Interviewer: The target is the cell division protein ZapA from Xanthomonadales: MSIVPVTVRLLDREFLVSCTEEERTGLAAAANLLDLKMRELRGATRTVGFDRIAVLAALSLTHELVQLRERHAERERELTHSLGLLRRKLEAALPDS

The starting binder is a nanobody, numbered sequentially along its chain: QVQLVESGGGLVQAGGSLRLSCAASGRTISNYIMGWFRQAPGKEREFVAAISDNGGSTYYADSVKGRFTISRDNAKNTVYLQMNSLKPEDTAVYYCAAIRSLTLVLLTPGTVDYWGQGTQVTVSS

A model of the two together, with the target as the first chain:
Amino acid sequence: MSIVPVTVRLLDREFLVSCTEEERTGLAAAANLLDLKMRELRGATRTVGFDRIAVLAALSLTHELVQLRERHAERERELTHSLGLLRRKLEAALPDS
Amino acid sequence: QVQLVESGGGLVQAGGSLRLSCAASGRTISNYIMGWFRQAPGKEREFVAAISDNGGSTYYADSVKGRFTISRDNAKNTVYLQMNSLKPEDTAVYYCAAIRSLTLVLLTPGTVDYWGQGTQVTVSS
């Protein structure tokens, strides 16, 4: 495992970040998403400083993550319930001894 | 604990070359991303070059690409900066830096774990 410096661009700033070669593609995708979010927020809030835009972007993306986690948890509960119903149907179909 | 001592600085004419060395002690540098930063009078310390822990990858500031080469010899616990085609704007104190080789670390002055004391490079026109 080799840790290498890679460039990430956010708005009009460049950052040099360490990552593994395996992480490189994922980091680039994450940086693109963050940059797009930061550009969106800059447009909506006009001339706010880089630090404030970064905090707002982090909050926005984290909020989306929380919502995604909640939807996933609900889907898991639905699946567990459906499997439970199927199990009871199978048990009820078992022959009497 | 890592201690870093730079050497090789000095006065040189524009177009000339210098080779900086950074000798590390106390610990092997094999677990560190090593780098060089520089600080000109009245300016913030700025990134110059970095090299991965195993030496397989390097990165350079745009202002020095093609002119400077960073290298390391982990067996000698030493990092080098070969500076060619020097310009007056390269005049600065050059600092060796060690950053723990961990993922998702920004390579900035604020994340450097150990600094050298610096060596002066002066490029005259």
């Amino acid at each position: 495992m080799s840790i290498v410096p890679v460039t990430v661009r956010l708005l009009d700033r460049e950052f040099l970040v360490s990552c593994t070669e395996e992480e490189r593609t994922g980091l680039a995708a994450a940086a693109n998403l963050l940059d797009l979010k930061m550009r969106e927020l800059r447009g909506a809030t006009r001339t706010v400083g880089f630090d404030r835009i970064a905090v707002l972007a982090a909050l926005s993306l984290t909020h989306e993550l929380v919502q995604l986690r909640e939807r996933h948890a609900e889907r898991e509960r639905e699946l567990t319930h459906s499997l439970g119903l199927l199990r009871r149907k199978l048990e009820a179909a078992l022959p009497d001894s | 604990q890592v201690q870093l001592v730079e050497s090789g600085g000095g006065l040189v004419q524009a177009g000339g070359s210098l080779r900086l060395s950074c000798a590390a002690s106390g610990r092997t540098i094999s677990n560190y991303i090593m780098g060089w930063f520089r600080q000109a009078p009245g300016k913030e310390r700025e990134f110059v070059a970095a090299i991965s822990d195993n030496g397989g990858s390097t990165y350079y500031a745009d202002s020095v690409k093609g002119r400077f080469t960073i290298s390391r010899d982990n067996a000698k616990n030493t990092v080098y900066l070969q500076m060619n085609s020097l310009k007056p704007e390269d005049t600065a104190v050059y600092y060796c830096a060690a950053i723990r080789s961990l993922t998702l670390v920004l390579l900035t002055p604020g994340t450097v774990d150990y600094w050298g004391q610096g060596t002066q490079v002066t490029v005259s026109s």

Where do they meet?

Designer: Binder CDR3 pairs backbone to backbone with the target strand at Leu16 and Ser18, and reaches Glu23 on a helix. CDR1 and CDR2 cover target Ile3 to Pro5. These structures and all binding changes are computed, with no measurement to confirm them. Each trial is compared with the reference, the best design so far.

Interviewer: Is T103Y/L106P predicted to be better, worse or the same?

Designer: Worse. In CDR3, Tyr103 lies against target Cys19, Glu23 and Leu27 but loses threonine's hydrogen bond to Glu23. Pro106 gives up leucine's contact with target Phe15. Either loss could be responsible.

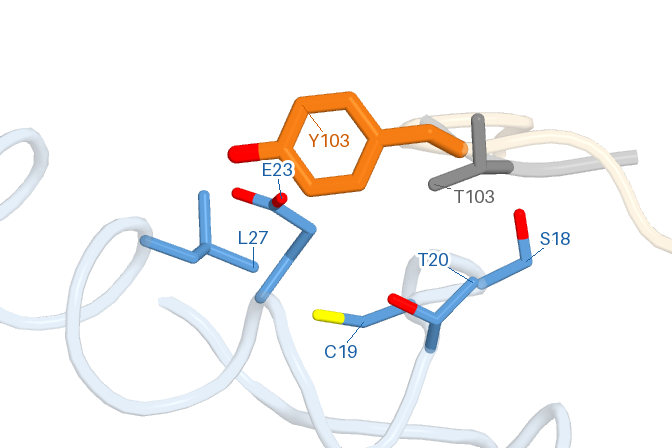
T103Y near target Cys19, Glu23 and Leu27, with the old side chain gray, the new one orange and target residues blue. Dashes in these pictures mark polar contacts in a single prediction; the text follows the consensus of the predictions, so the two can differ.

Interviewer: Does L102V/L106F improve predicted affinity?

Designer: Yes, and it becomes the reference. Val102 keeps the backbone hydrogen bond to target Ser18, while Phe106 reaches target Val17 as well as Phe15. The ring plausibly covers this hydrophobic patch more fully, though the substitutions share the credit.

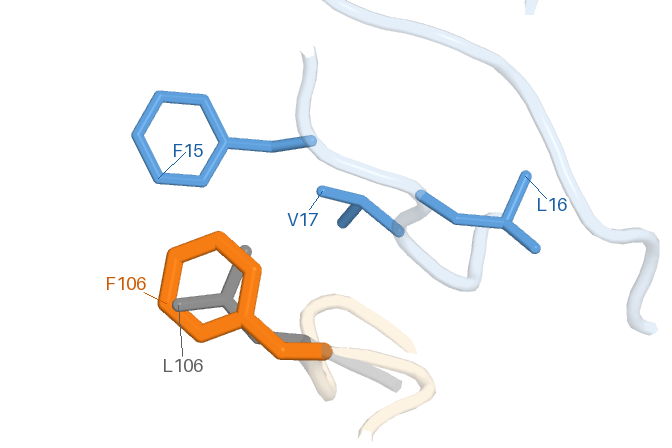
L106F beside target Phe15, Leu16 and Val17.

Interviewer: Should I order S52M/D53I? What is the prediction?

Designer: Binding drops sharply. In CDR2, Ser52 sits against target Val4 and Asp53 hydrogen-bonds to target Ser2. The variant has no reliable modelled placement, so its contacts cannot explain the drop.

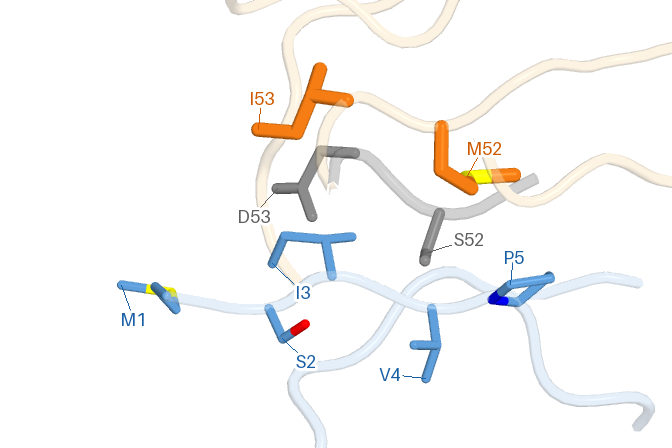
S52M/D53I near target Met1 through Pro5.

Interviewer: Would D53I alone be expected to bind less well than the reference?

Designer: Yes, less well. Isoleucine cannot replace the hydrogen bond to target Ser2 and only grazes Met1 and Ile3. The pair fared worse still, suggesting that Met52 adds to the damage.

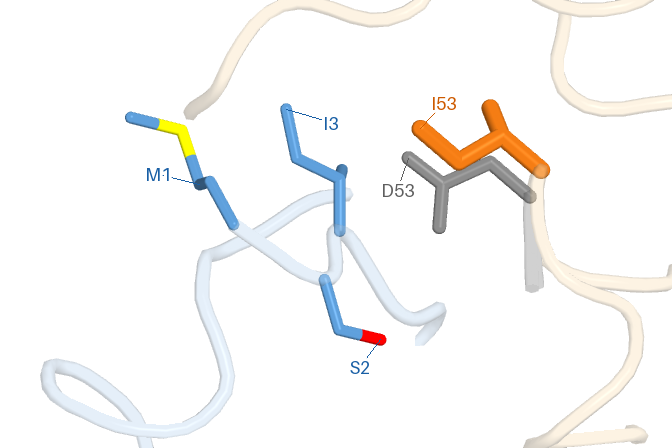
D53I beside target Met1, Ser2 and Ile3.

Interviewer: Does L104P come out better, worse or the same?

Designer: Worse, by prediction. Pro104 touches target Leu27 but loses leucine's backbone hydrogen bonds to Ser18. Proline has no amide hydrogen to donate, which probably disrupts the strand pairing.

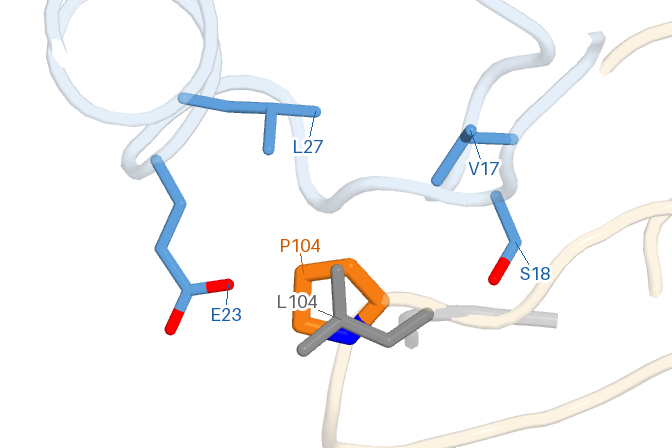
L104P near target Ser18 and Leu27.

Interviewer: Does L104V/F106Y raise the computed affinity?

Designer: No, it is far poorer. The substitutions alter both the residue paired with target Ser18 and the ring on target Phe15 and Val17. No dependable complex emerges, and I cannot separate their effects.

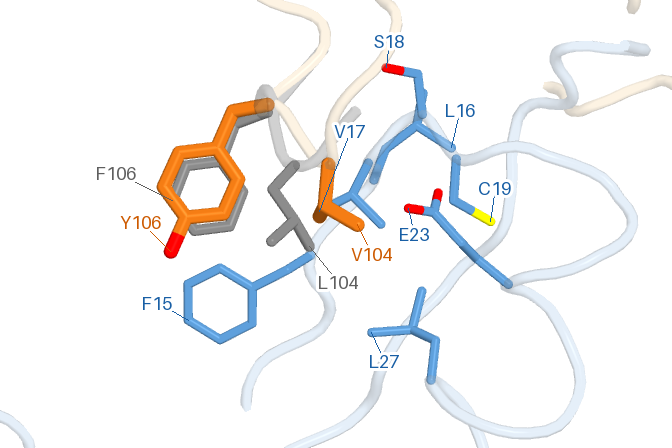
L104V/F106Y near target Phe15, Val17 and Ser18.

Interviewer: If I ordered S52N/L104I, should I expect better or worse binding?

Designer: Much worse, the prediction says, with no trustworthy arrangement to inspect. Asparagine enlarges the side chain beside target Val4. Isoleucine, like valine, branches next to the backbone and might disturb the pairing with target Ser18, but neither substitution is isolated.

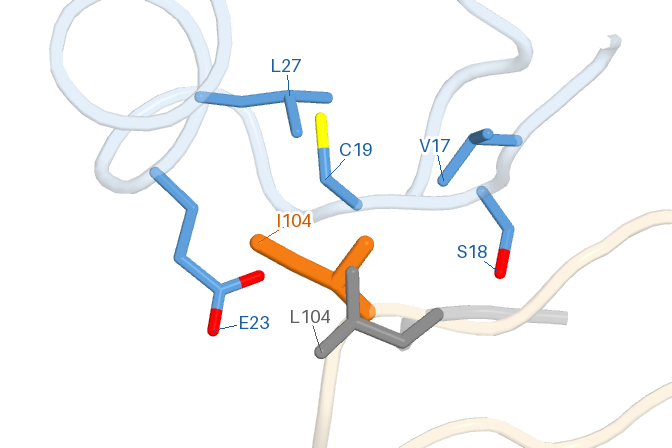
L104I near target Val17, Ser18 and Leu27.

Interviewer: Would S101A weaken predicted binding?

Designer: No, it would bind better, and it is carried forward. This CDR3 position rests on target Ile3 before and after. The contacts do not explain the gain, though removing a hydroxyl may suit that nonpolar neighbor.

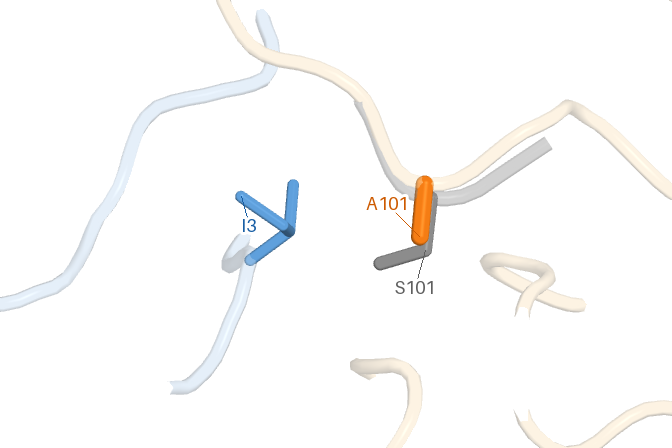
S101A beside target Ile3.

Interviewer: Is A50F/S52V modelled as better, worse or the same?

Designer: Worse. Ala50 only brushes target Pro5, whereas Phe50 meets Leu16, and Val52 adds target Ile3 to Val4. However, binder Asp53 and Asn54 lose hydrogen bonds to the target's Ile3 backbone and Ser2, respectively. The extra bulk may displace CDR2.

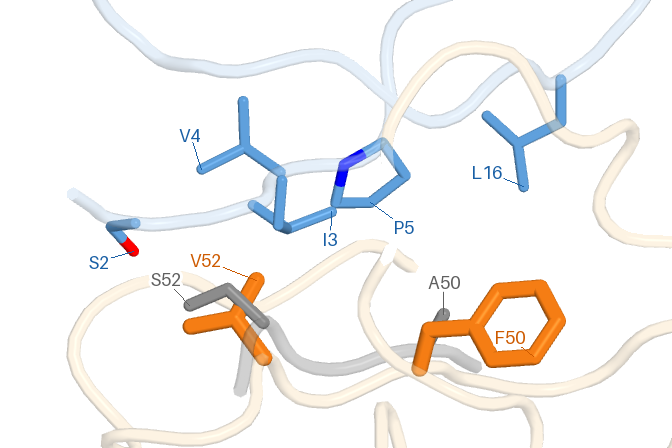
A50F/S52V near target Ile3, Val4, Pro5 and Leu16.

Interviewer: Does I33N/L104V give better predicted affinity?

Designer: No, far poorer. Ile33 in CDR1 lies against target Ile3, a contact less suited to polar asparagine, and Leu104 pairs with target Ser18. The variant cannot be placed with confidence. Valine at 104 recurs in large drops, which is suggestive, but it always has a partner.

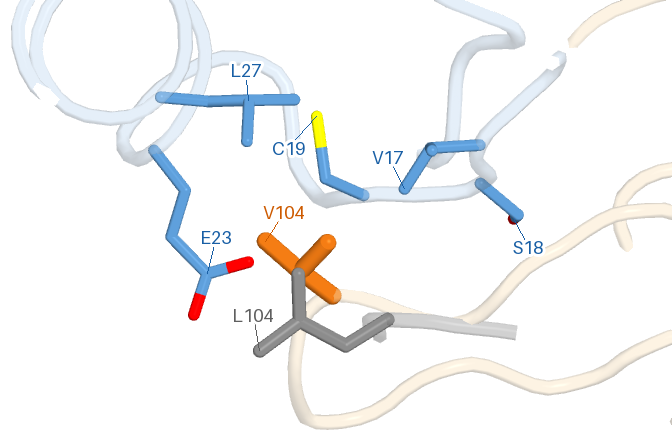
L104V near target Val17, Ser18 and Leu27.

Interviewer: I am weighing an order for T103R. Which way is binding predicted to go?

Designer: It improves, giving a new reference. Threonine's hydrogen bond to target Glu23 becomes a salt bridge, with arginine also lying against that residue. Binder Ser57 gains a hydrogen bond to target Arg24, and binder Leu104 reaches target Leu27. Matching the negative charge is the likely benefit.

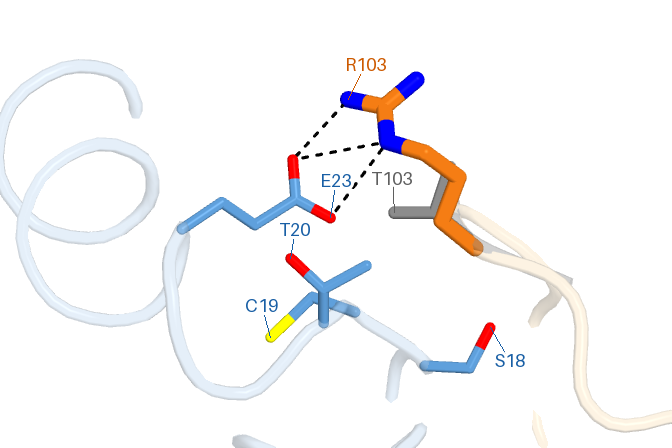
T103R beside target Thr20 and Glu23.

Interviewer: Would F106S be expected to bind less well?

Designer: Yes, less well. Phenylalanine covers target Phe15 and Val17, while serine merely skims Leu16 and Val17. This single substitution supports the idea that the patch needs a substantial hydrophobic partner.

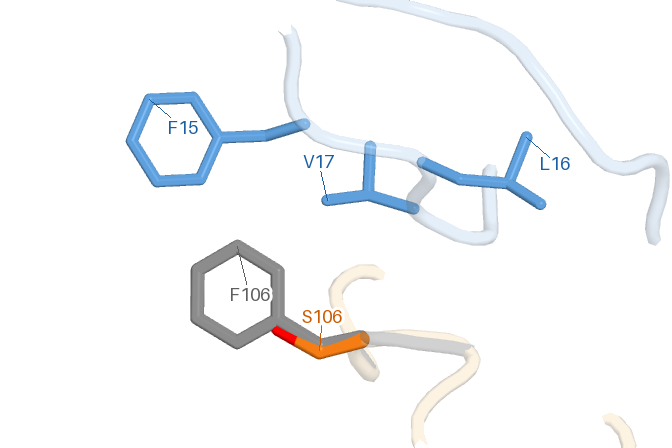
F106S beside target Phe15, Leu16 and Val17.

Interviewer: How is S52I/T58M predicted to compare: better, worse or the same?

Designer: Worse. Ile52 spreads from target Val4 onto Ile3 and Pro5, but binder Asp53 loses its hydrogen bonds and binder Ile33 leaves target Ile3. Position 58 makes no lasting contact either way. Crowding at 52 is my inference, though Met58 could contribute.

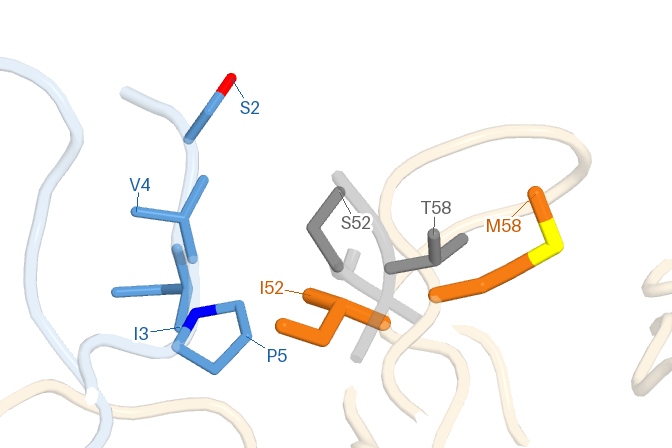
S52I/T58M near target Ser2 through Pro5.

Interviewer: Does V102F improve the modelled affinity?

Designer: No, it is about equal, so valine stays. Both residues hydrogen-bond to target Ser18 through the backbone, which may explain why the side chain matters little.

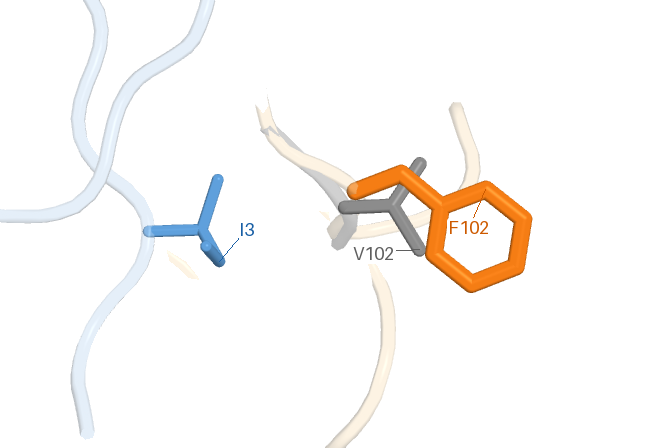
V102F shown with target Ile3.

Interviewer: Before I order L107W, is it predicted to bind better or worse?

Designer: Worse. Trp107 keeps leucine's backbone pairing with target Leu16 and its contact with Ser18, but trades Val17 for Pro5. Binder Ser52 loses target Val4, and binder Asp53 loses target Ile3. The large ring may push CDR2 away.

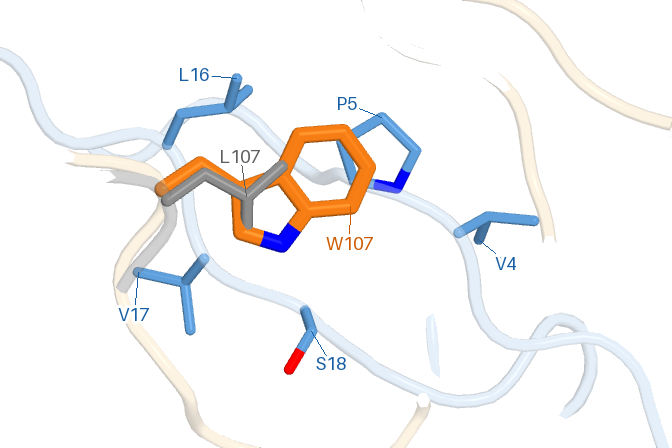
L107W near target Pro5, Leu16, Val17 and Ser18.

Interviewer: Would Y59W bind less well in the prediction?

Designer: No, about as well, so tyrosine stays. Both CDR2 rings lie against target Pro5 and Leu16. Tryptophan replaces packing against target Thr7 with a hydrogen bond, apparently an even exchange.

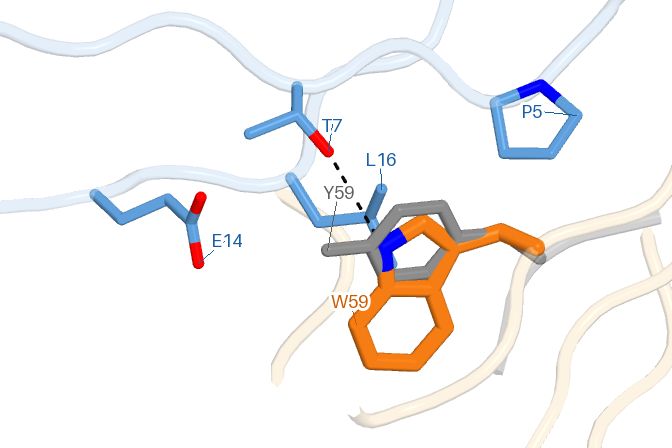
Y59W near target Pro5, Thr7 and Leu16.

Interviewer: Which design is best overall?

Designer: The one carrying S101A/L102V/T103R/L106F. It is predicted to bind far better than the start, with moderate confidence in the modelled interface. Its sequence is: QVQLVESGGGLVQAGGSLRLSCAASGRTISNYIMGWFRQAPGKEREFVAAISDNGGSTYYADSVKGRFTISRDNAKNTVYLQMNSLKPEDTAVYYCAAIRAVRLVFLTPGTVDYWGQGTQVTVSS

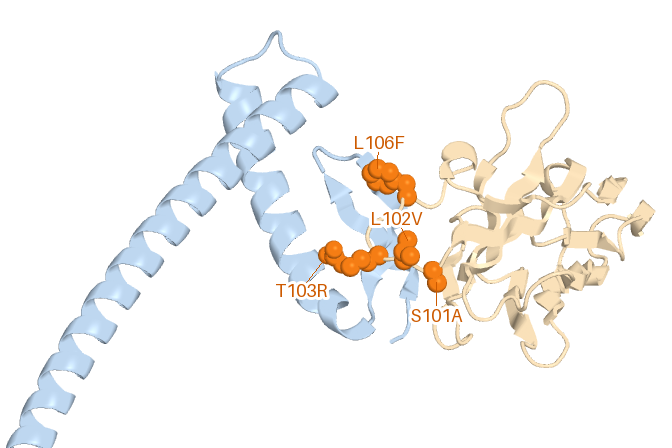
The final complex, with the target pale blue, the binder pale orange and side chains that differ from the start as orange spheres.

Interviewer: What does this target want from a binder?

Designer: The predictions favor an intact CDR3 backbone pairing, with binder positions 102, 104 and 105 bonded to target Ser18, and 107 to target Leu16. They favor leucine at 104 and 107, phenylalanine at 106 over target Phe15 and Val17, and arginine at 103 opposite target Glu23. Near the target's N-terminus, they favor Ala101 and Ile33 against Ile3, a small serine at 52, and Asp53 and Asn54 for hydrogen bonds. Position 59 accepts tyrosine or tryptophan, and 102 valine or phenylalanine.

They disfavor proline at 104, serine at 106, isoleucine at 53 and tryptophan at 107. Larger residues at 52, and valine or isoleucine at 104, also look unfavorable, although that evidence comes only from paired substitutions.